Student: The target is an archaeal GYD family protein. Its sequence is: MPVYVILGRYTQEGVAKIKTSPEKREAAQKVFESIGGALKDFYHTLGQHDFVAVCEAPDEEAMMKALLIIARKGEVRTETLTAIPADKGAEILKDLP

The starting nanobody is: QVQLQESGGGLVQAGDSLRLSCAASGRTSSTLSMGWFRQAPGKEREFVAGILVANGKTHYADFVKGRFTISRDNVKNTVYLQMNSLKPEDTAVYYCAAFLLYFDDDDTDLDAYWGQGTQVTVSS

Predicted structure:
């Protein structure tokens, strides 16, 4: 299943509700499950991003739906990277001359 | 709220087929999607198949694609999982799930409702 990395930042509204972050992570897991995906890992981060998440979704349409359901709360802003697991990357590299 | 009633599980041999059913009742008007998950002993619950209510688009886990088919009866608000070519590794409790998306003034809520589960056992 395709893998995505989400780089996130809290909005002013998200910071005001920061104590509910564990419940929000559980809510995000339900969102990914609702579109056939999964929230695989979540990390609070220091620096220009406030969190990083690793997730799976069946395709870009499903991923867009999950991101928009989450974004409609106005609590986070995200950047999303498509990701290739290291083992799959190694397989792809074998085909290079 | 929403109640999910599963049926169709049982004991079968490898290569057999089963059809699971899940009837949803209660306040179902905000249903985004329905789907099937499974849990084998000592393992985490995993996604099997899902269907979006609005357009009928389906999604499958990599391990079941091609063998299982999810479908939905919009009138009865019932989902089905047709499981063909069953393998011993498909042995698990299968759970129906419904995901309801609510909007209010300042928030978007997604609720998940789960059935009680139905046992599927595939012997070699």
């Amino acid at each position: 299943m395709p893998v995505y990395v989400i780089l996130g930042r809290y909005t002013q509204e998200g910071v005001a509700k920061i104590k509910t972050s564990p419940e929000k992570r559980e809510a995000a897991q339900k969102v990914f499950e609702s579109i056939g995906g999964a929230l695989k890992d979540f990390y609070h981060t220091l620096g220009q991003h406030d969190f990083v998440a690793v997730c799976e979704a069946p395709d870009e349409e499903a991923m867009m739906k999950a991101l928009l359901i989450i974004a409609r709360k106005g609590e986070v802003r995200t950047e999303t990277l498509t990701a290739i697991p290291a083992d799959k990357g190694a397989e792809i590299l074998k085909d290079l001359p | 709220q929403v109640q999910l009633q599963e049926s169709g599980g049982g004991l079968v041999q490898a290569g057999d087929s089963l059809r699971l059913s899940c009837a949803a009742s209660g306040r179902t008007s905000s249903t985004l999607s329905m789907g099937w998950f499974r849990q084998a002993p000592g393992k985490e619950r995993e996604f099997v198949a899902g269907i979006l209510v609005a357009n009928g688009k389906t999604h499958y886990a990599d391990f079941v694609k091609g063998r299982f088919t999810i479908s939905r009866d919009n009138v009865k608000n019932t989902v089905y999982l047709q499981m063909n070519s069953l393998k011993p590794e498909d042995t698990a409790v299968y759970y129906c799930a419904a995901f309801l998306l609510y909007f209010d003034d300042d928030d978007t809520d997604l609720d998940a409702y789960w059935g009680q589960g139905t046992q599927v056992t595939v012997s070699s």

Where does it sit?

Tutor: On a mostly helical surface, including target Lys30 to Gly36 and Pro58 to Lys73. All structures and outcomes here come from computation, so they reflect predicted interfaces rather than measured affinities.

Student: The first trial changes binder Leu52 to Ile, Phe99 to Leu, Asp107 to Glu and Ala112 to Val. Leu52 grazes target Ser34 and Lys65, Phe99 rests on target Glu33 and Ser34, Asp107 forms a salt bridge with target Lys73, and Ala112 meets target Lys30. What happens?

Tutor: A large predicted loss. The variant has no reliable placement, so contacts cannot identify a cause. The start remains the running best.

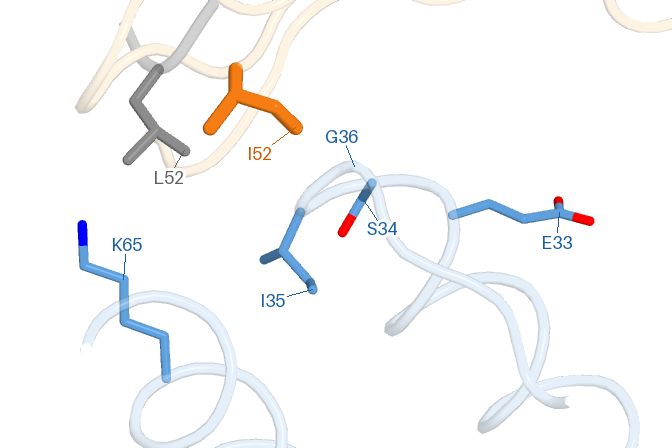
Binder Leu52 to Ile near target Ser34 and Lys65, with the old side chain gray, the new orange and target residues blue. In every panel, a dashed line is a polar contact in that particular model; the text follows the consensus of the predictions, so the two can differ.

Student: What about Thr108 to Val and Leu110 to Val in CDR3? Thr108 has a backbone hydrogen bond with target Lys73, and Leu110 lies against target Lys30, Val31 and Ser34.

Tutor: Predicted binding is essentially unchanged, and neither is kept. Val108 leans on target Arg72 instead, while Val110 retains target Lys30 and Val31. Together, these compact side chains seem tolerated.

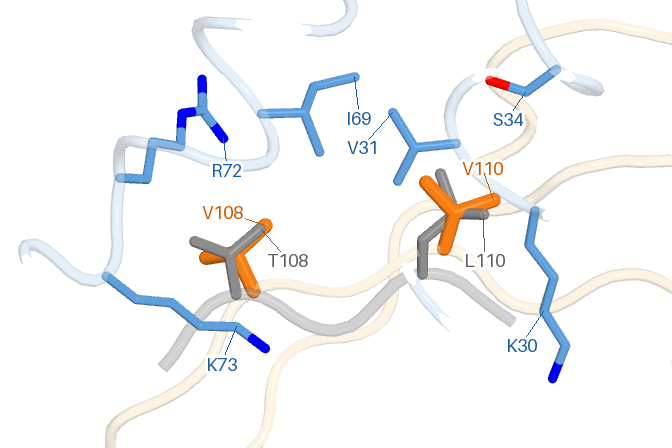
Binder Thr108 to Val and Leu110 to Val near target Lys30, Val31, Arg72 and Lys73.

Student: And Phe99 to Leu, Leu101 to Ile, Phe103 to Tyr and Asp109 to Leu? In order, the old residues contact target Glu33 and Ser34, Ile69, Arg72 and, faintly, Lys73.

Tutor: This is expected to be a much weaker binder than the start. No dependable pose emerges, and the four effects cannot be separated.

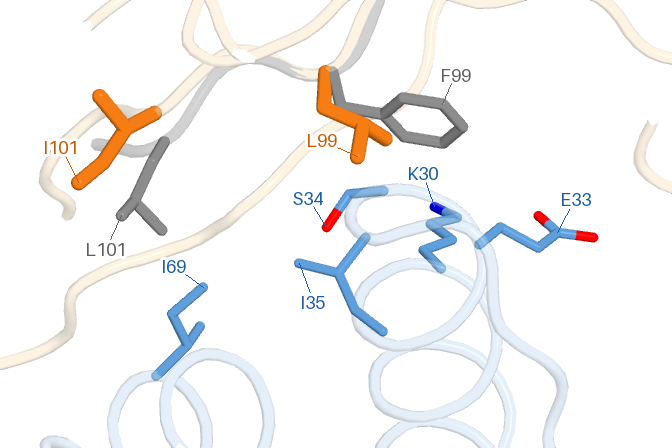
Binder Phe99 to Leu and Leu101 to Ile, laid onto the earlier pose, near target Glu33, Ser34 and Ile69.

Student: Suppose Asn55 to Tyr accompanies Leu101 to Ile. Asn55, in CDR2, brushes target Lys65, while Leu101 packs against target Ile69.

Tutor: The modelled interface deteriorates, so the start stays. The pose is uncertain. Isoleucine branches nearer the backbone and might fit poorly, but the bulky tyrosine could equally be responsible.

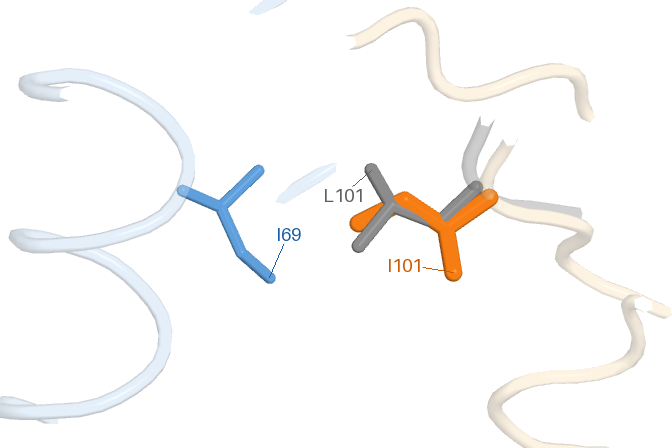
Binder Leu101 to Ile beside target Ile69.

Student: How does Phe103 to Trp fare alone? That CDR3 ring sits against target Arg72.

Tutor: It is predicted to improve binding greatly, giving a new running best. Trp103 keeps target Arg72 and reaches target Leu68 and Ile69. Binder Asp105 and Thr108 also gain backbone hydrogen bonds with that arginine. The broader ring probably covers more nonpolar surface and helps settle the loop.

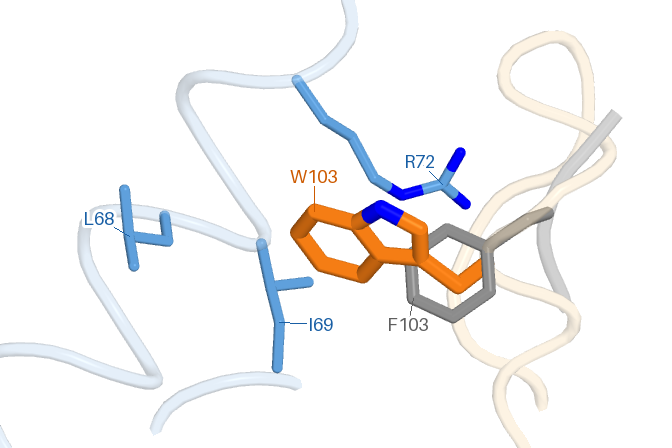
Binder Phe103 to Trp near target Leu68, Ile69 and Arg72, with the old binder laid onto the new pose.

Student: With Trp103 in place, what does Thr108 to Met do? The threonine now has that backbone bond with target Arg72.

Tutor: It is predicted to destabilize the complex severely and is dropped. Met108 packs against target Arg72, but both new backbone bonds vanish, and binder Trp103 loses target Leu68 and Ile69. The longer side chain seems to displace the loop.

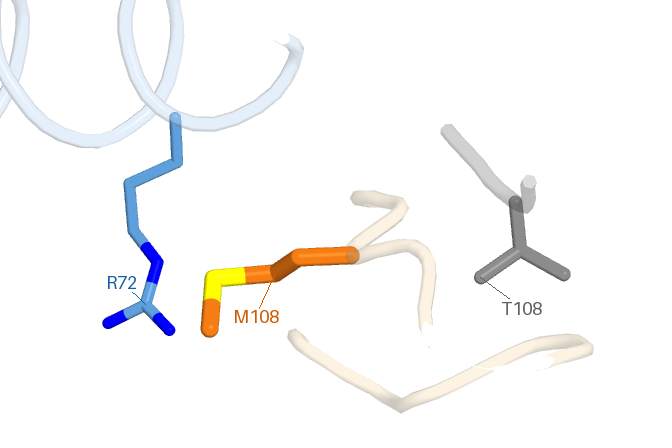
Binder Thr108 to Met beside target Arg72, with the old binder laid onto the new pose.

Student: What of Phe99 to Met, over target Glu33 and Ser34, with Thr108 to Gln, at the bond to target Arg72?

Tutor: The predicted loss is large, and neither is retained. Without a trustworthy pose, removing the ring and lengthening residue 108 are only candidate causes.

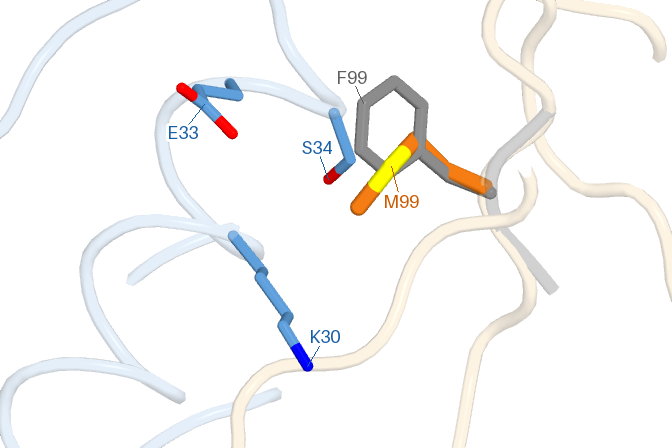
Binder Phe99 to Met, laid onto the earlier pose, near target Lys30, Glu33 and Ser34.

Student: And Phe99 to Tyr alone, at the same contact with target Glu33 and Ser34?

Tutor: That is predicted to impair binding, so phenylalanine stays. Tyr99 preserves the packing and adds a hydrogen bond to target Glu33, but binder Ala112 loses target Lys30. The new bond may not repay that loss and the cost of stripping water from the hydroxyl.

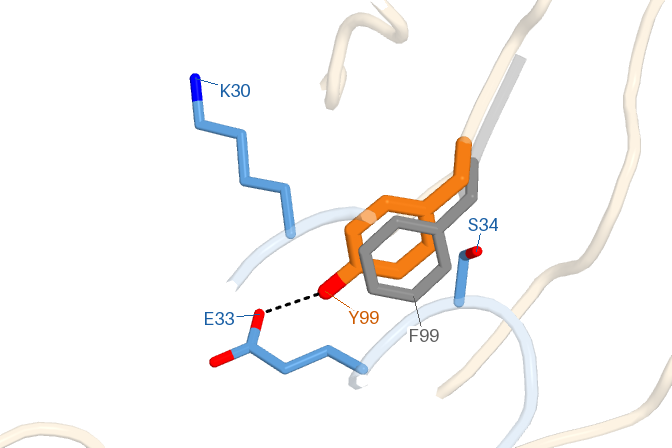
Binder Phe99 to Tyr near target Lys30, Glu33 and Ser34.

Student: Next come Leu32 to Pro, Leu101 to Thr, Tyr102 to Ala and Leu110 to Gly. Leu32, in CDR1, skims target Ser34 and Ile69, and Tyr102 skims target Arg72. Leu101 meets target Ile69, while Leu110 covers target Lys30, Val31 and Ser34.

Tutor: The modelled interface deteriorates sharply, and the set is discarded. Its placement is unresolved. Smaller side chains plausibly sacrifice hydrophobic packing, while proline and glycine may alter the loops' shapes.

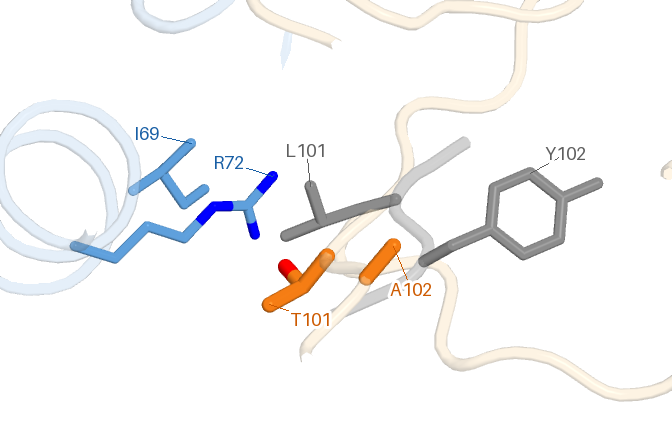
Binder Leu101 to Thr and Tyr102 to Ala near target Ile69 and Arg72.

Student: What about Leu32 to Ile, His59 to Tyr, Asp106 to Trp and Leu110 to Phe? The leucines sit as just described, His59 rests on target Pro58, and Asp106 grazes target Arg72 and Lys73.

Tutor: A much weaker binder is expected, so the running best stands. Three enlarged side chains might crowd the interface, though there is no reliable pose to show it.

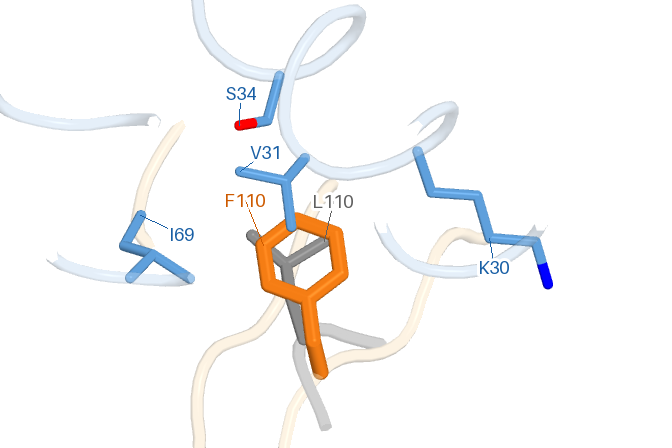
Binder Leu110 to Phe near target Lys30, Val31, Ser34 and Ile69.

Student: And Leu32 to Phe, His59 to Val, Asp104 to Tyr and Ala112 to Ser? Leu32 skims target Ser34 and Ile69, His59 meets target Pro58, Asp104 has no consistent partner, and Ala112 meets target Lys30.

Tutor: This is a predicted gain, and all four carry forward. Phe32 packs against target Ser34 and Ile35, Tyr104 makes a backbone hydrogen bond with target Arg72, and Val59 and Ser112 keep the old partners.

Binder Asp107 regains its salt bridge to target Lys73. Thr108 shifts its backbone bond to that lysine and forms another hydrogen bond to target Arg72, while binder Trp103 loses target Leu68 and Ile69. Fuller packing and added polar contacts may outweigh that loss, but no single substitution can take the credit.

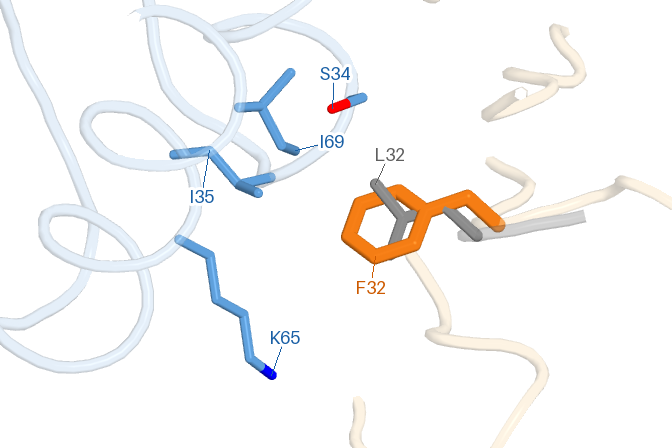
Binder Leu32 to Phe near target Ser34, Ile35 and Ile69.

Student: From there, how about Lys57 to Gly and Leu110 to Ala? Lys57, in CDR2, forms salt bridges with target Asp59 and Glu61, and Leu110 still covers target Lys30, Val31 and Ser34.

Tutor: The pair is predicted to impair binding greatly and is dropped. No convincing pose remains. Alanine may be too short for that patch, though losing the lysine could also matter.

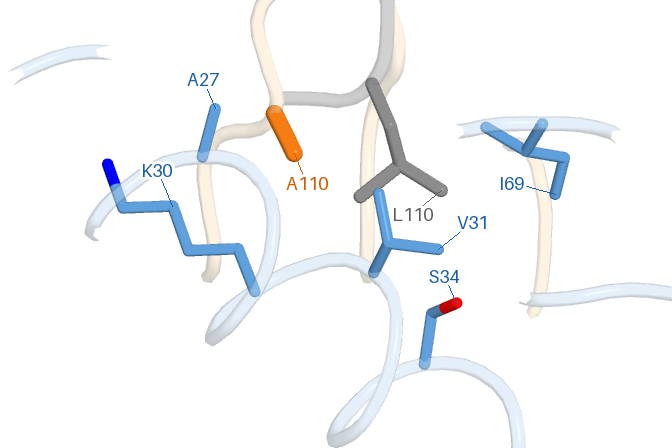
Binder Leu110 to Ala near target Lys30, Val31 and Ser34.

Student: And Leu52 to Tyr with Lys57 to Thr? Leu52, also in CDR2, only brushes target Lys65, and Lys57 holds those salt bridges.

Tutor: Together they are predicted to stabilize the complex, and both join the running best. Tyr52 lies against target Ile35 and Lys65, Thr57 has no lasting contact, and binder Asp107 gains a backbone hydrogen bond with target Arg72. The added packing may outweigh the salt bridges, which often contribute little when exposed to water.

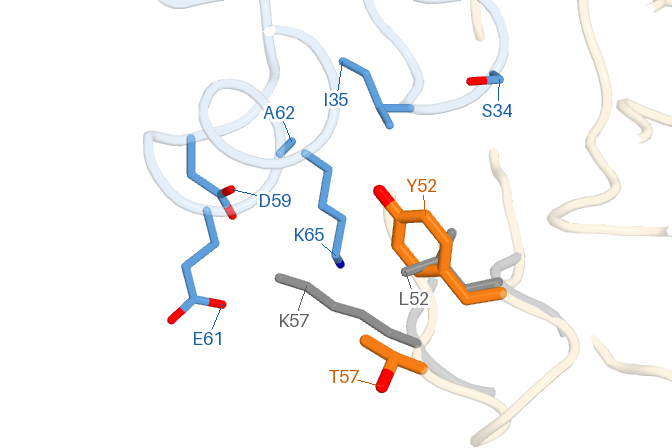
Binder Leu52 to Tyr and Lys57 to Thr near target Ile35, Asp59, Glu61 and Lys65.

Student: Consider Phe32 to Leu, Tyr52 to His, Trp103 to Gln and Thr108 to Leu. Phe32 now covers target Ser34, Ile35 and Ile69, while Tyr52 meets target Ile35 and Lys65. Trp103 rests on target Arg72, and Thr108 bonds with target Arg72 and Lys73.

Tutor: The modelled interface deteriorates greatly, so none is kept. Binder Leu32, His52 and Gln103 make only glancing contacts. Leu108 trades hydrogen bonds for packing against target Ile69 and Arg72, and binder Tyr104 and Asp107 lose their backbone bonds. Both reduced aromatic packing and a disturbed loop probably contribute.

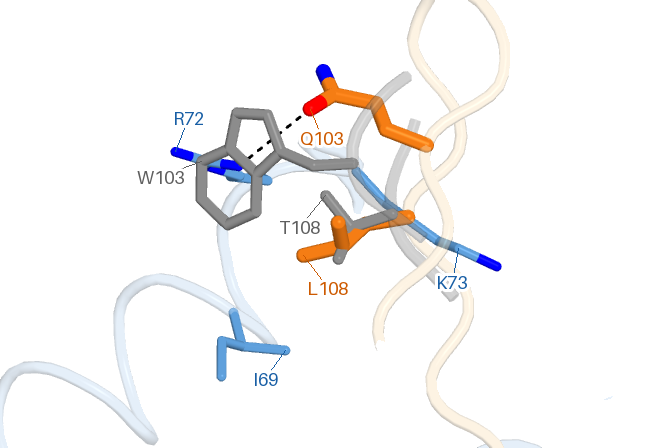
Binder Thr108 to Leu and Trp103 to Gln near target Ile69, Arg72 and Lys73.

Student: What about Phe32 to Ile and Trp103 to Ala, starting from those same contacts?

Tutor: It is expected to be a weaker binder and is set aside. Both new residues scarcely reach the target. Binder Asp107 loses its bonds to target Arg72 and Lys73, and binder Thr108 loses that lysine. Binder Leu101 and Tyr102 pick up target Arg72, and binder Asp109 reaches target Ala27, apparently without fully compensating.

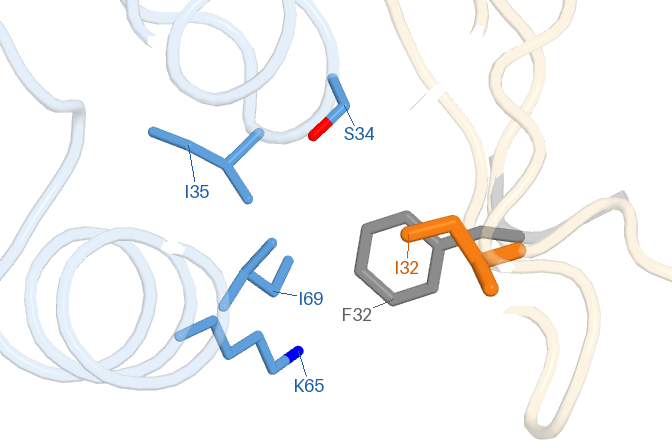
Binder Phe32 to Ile near target Ser34, Ile35 and Ile69.

Student: And Tyr104 to Asn, Asp105 to Leu, Asp106 to Asn and Thr108 to Ile? Asp106 grazes target Arg72, the other three hydrogen-bond with it, and Thr108 also bonds with target Lys73.

Tutor: A large predicted loss leaves the running best unchanged. The pose is unresolved, but side chains influence loop shape, so these substitutions might disrupt even backbone bonds.

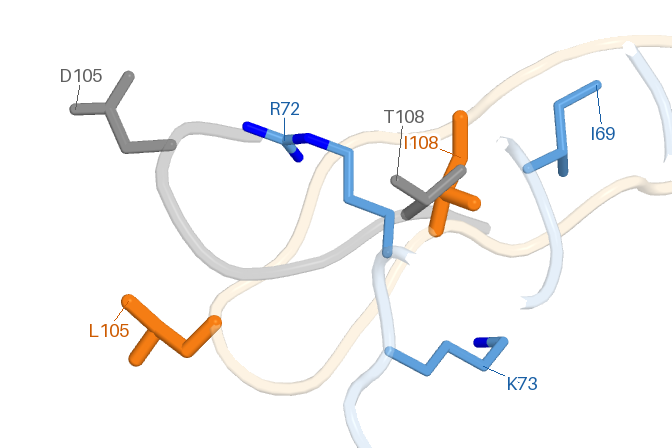
Binder Asp105 to Leu and Thr108 to Ile, laid onto the earlier pose, near target Ile69, Arg72 and Lys73.

Student: Which design is best overall?

Tutor: The one combining Leu32 to Phe, Leu52 to Tyr, Lys57 to Thr, His59 to Val, Phe103 to Trp, Asp104 to Tyr and Ala112 to Ser. Its interface is confidently modelled, and it is expected to be a much stronger binder than the start. Its sequence is: QVQLQESGGGLVQAGDSLRLSCAASGRTSSTFSMGWFRQAPGKEREFVAGIYVANGTTVYADFVKGRFTISRDNVKNTVYLQMNSLKPEDTAVYYCAAFLLYWYDDDTDLDSYWGQGTQVTVSS

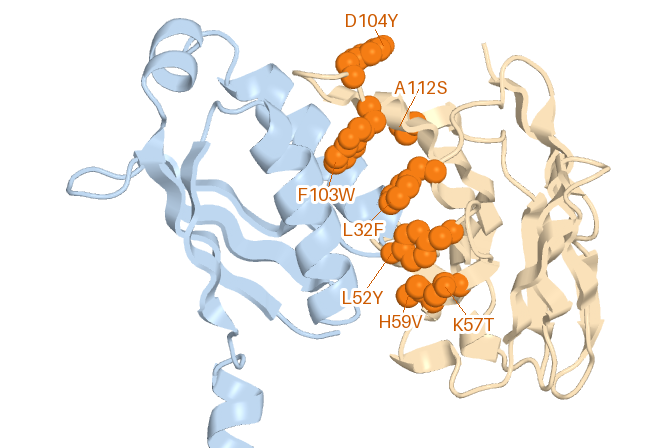
The final complex, with the target pale blue, the binder pale orange and side chains that differ from the start as orange spheres.

Student: So what does this target want from a binder?

Tutor: The predictions favor aromatic packing. Single substitutions support binder Trp103 against target Arg72, and binder Phe99 against target Glu33 and Ser34. Combined trials support binder Phe32 and Tyr52 around target Ile35.

They also favor a CDR3 that hydrogen-bonds with target Arg72 and Lys73, largely through backbone contacts, with a compact Thr108 and an acidic Asp107. Binder Leu101 and Leu110 supply aliphatic packing. Binder Ser33, Phe37, Arg45 and Phe47 hold the target's Glu33 to Gly36 stretch, though no trial tests them, while binder Lys57's salt bridges appear dispensable alongside Tyr52.

In the binder, the predictions discourage a long side chain at 108 and an added hydroxyl at 99. Less certainly, they argue against removing the rings at 32, 52, 99 and 103, replacing Leu101, or making 110 tiny or aromatic.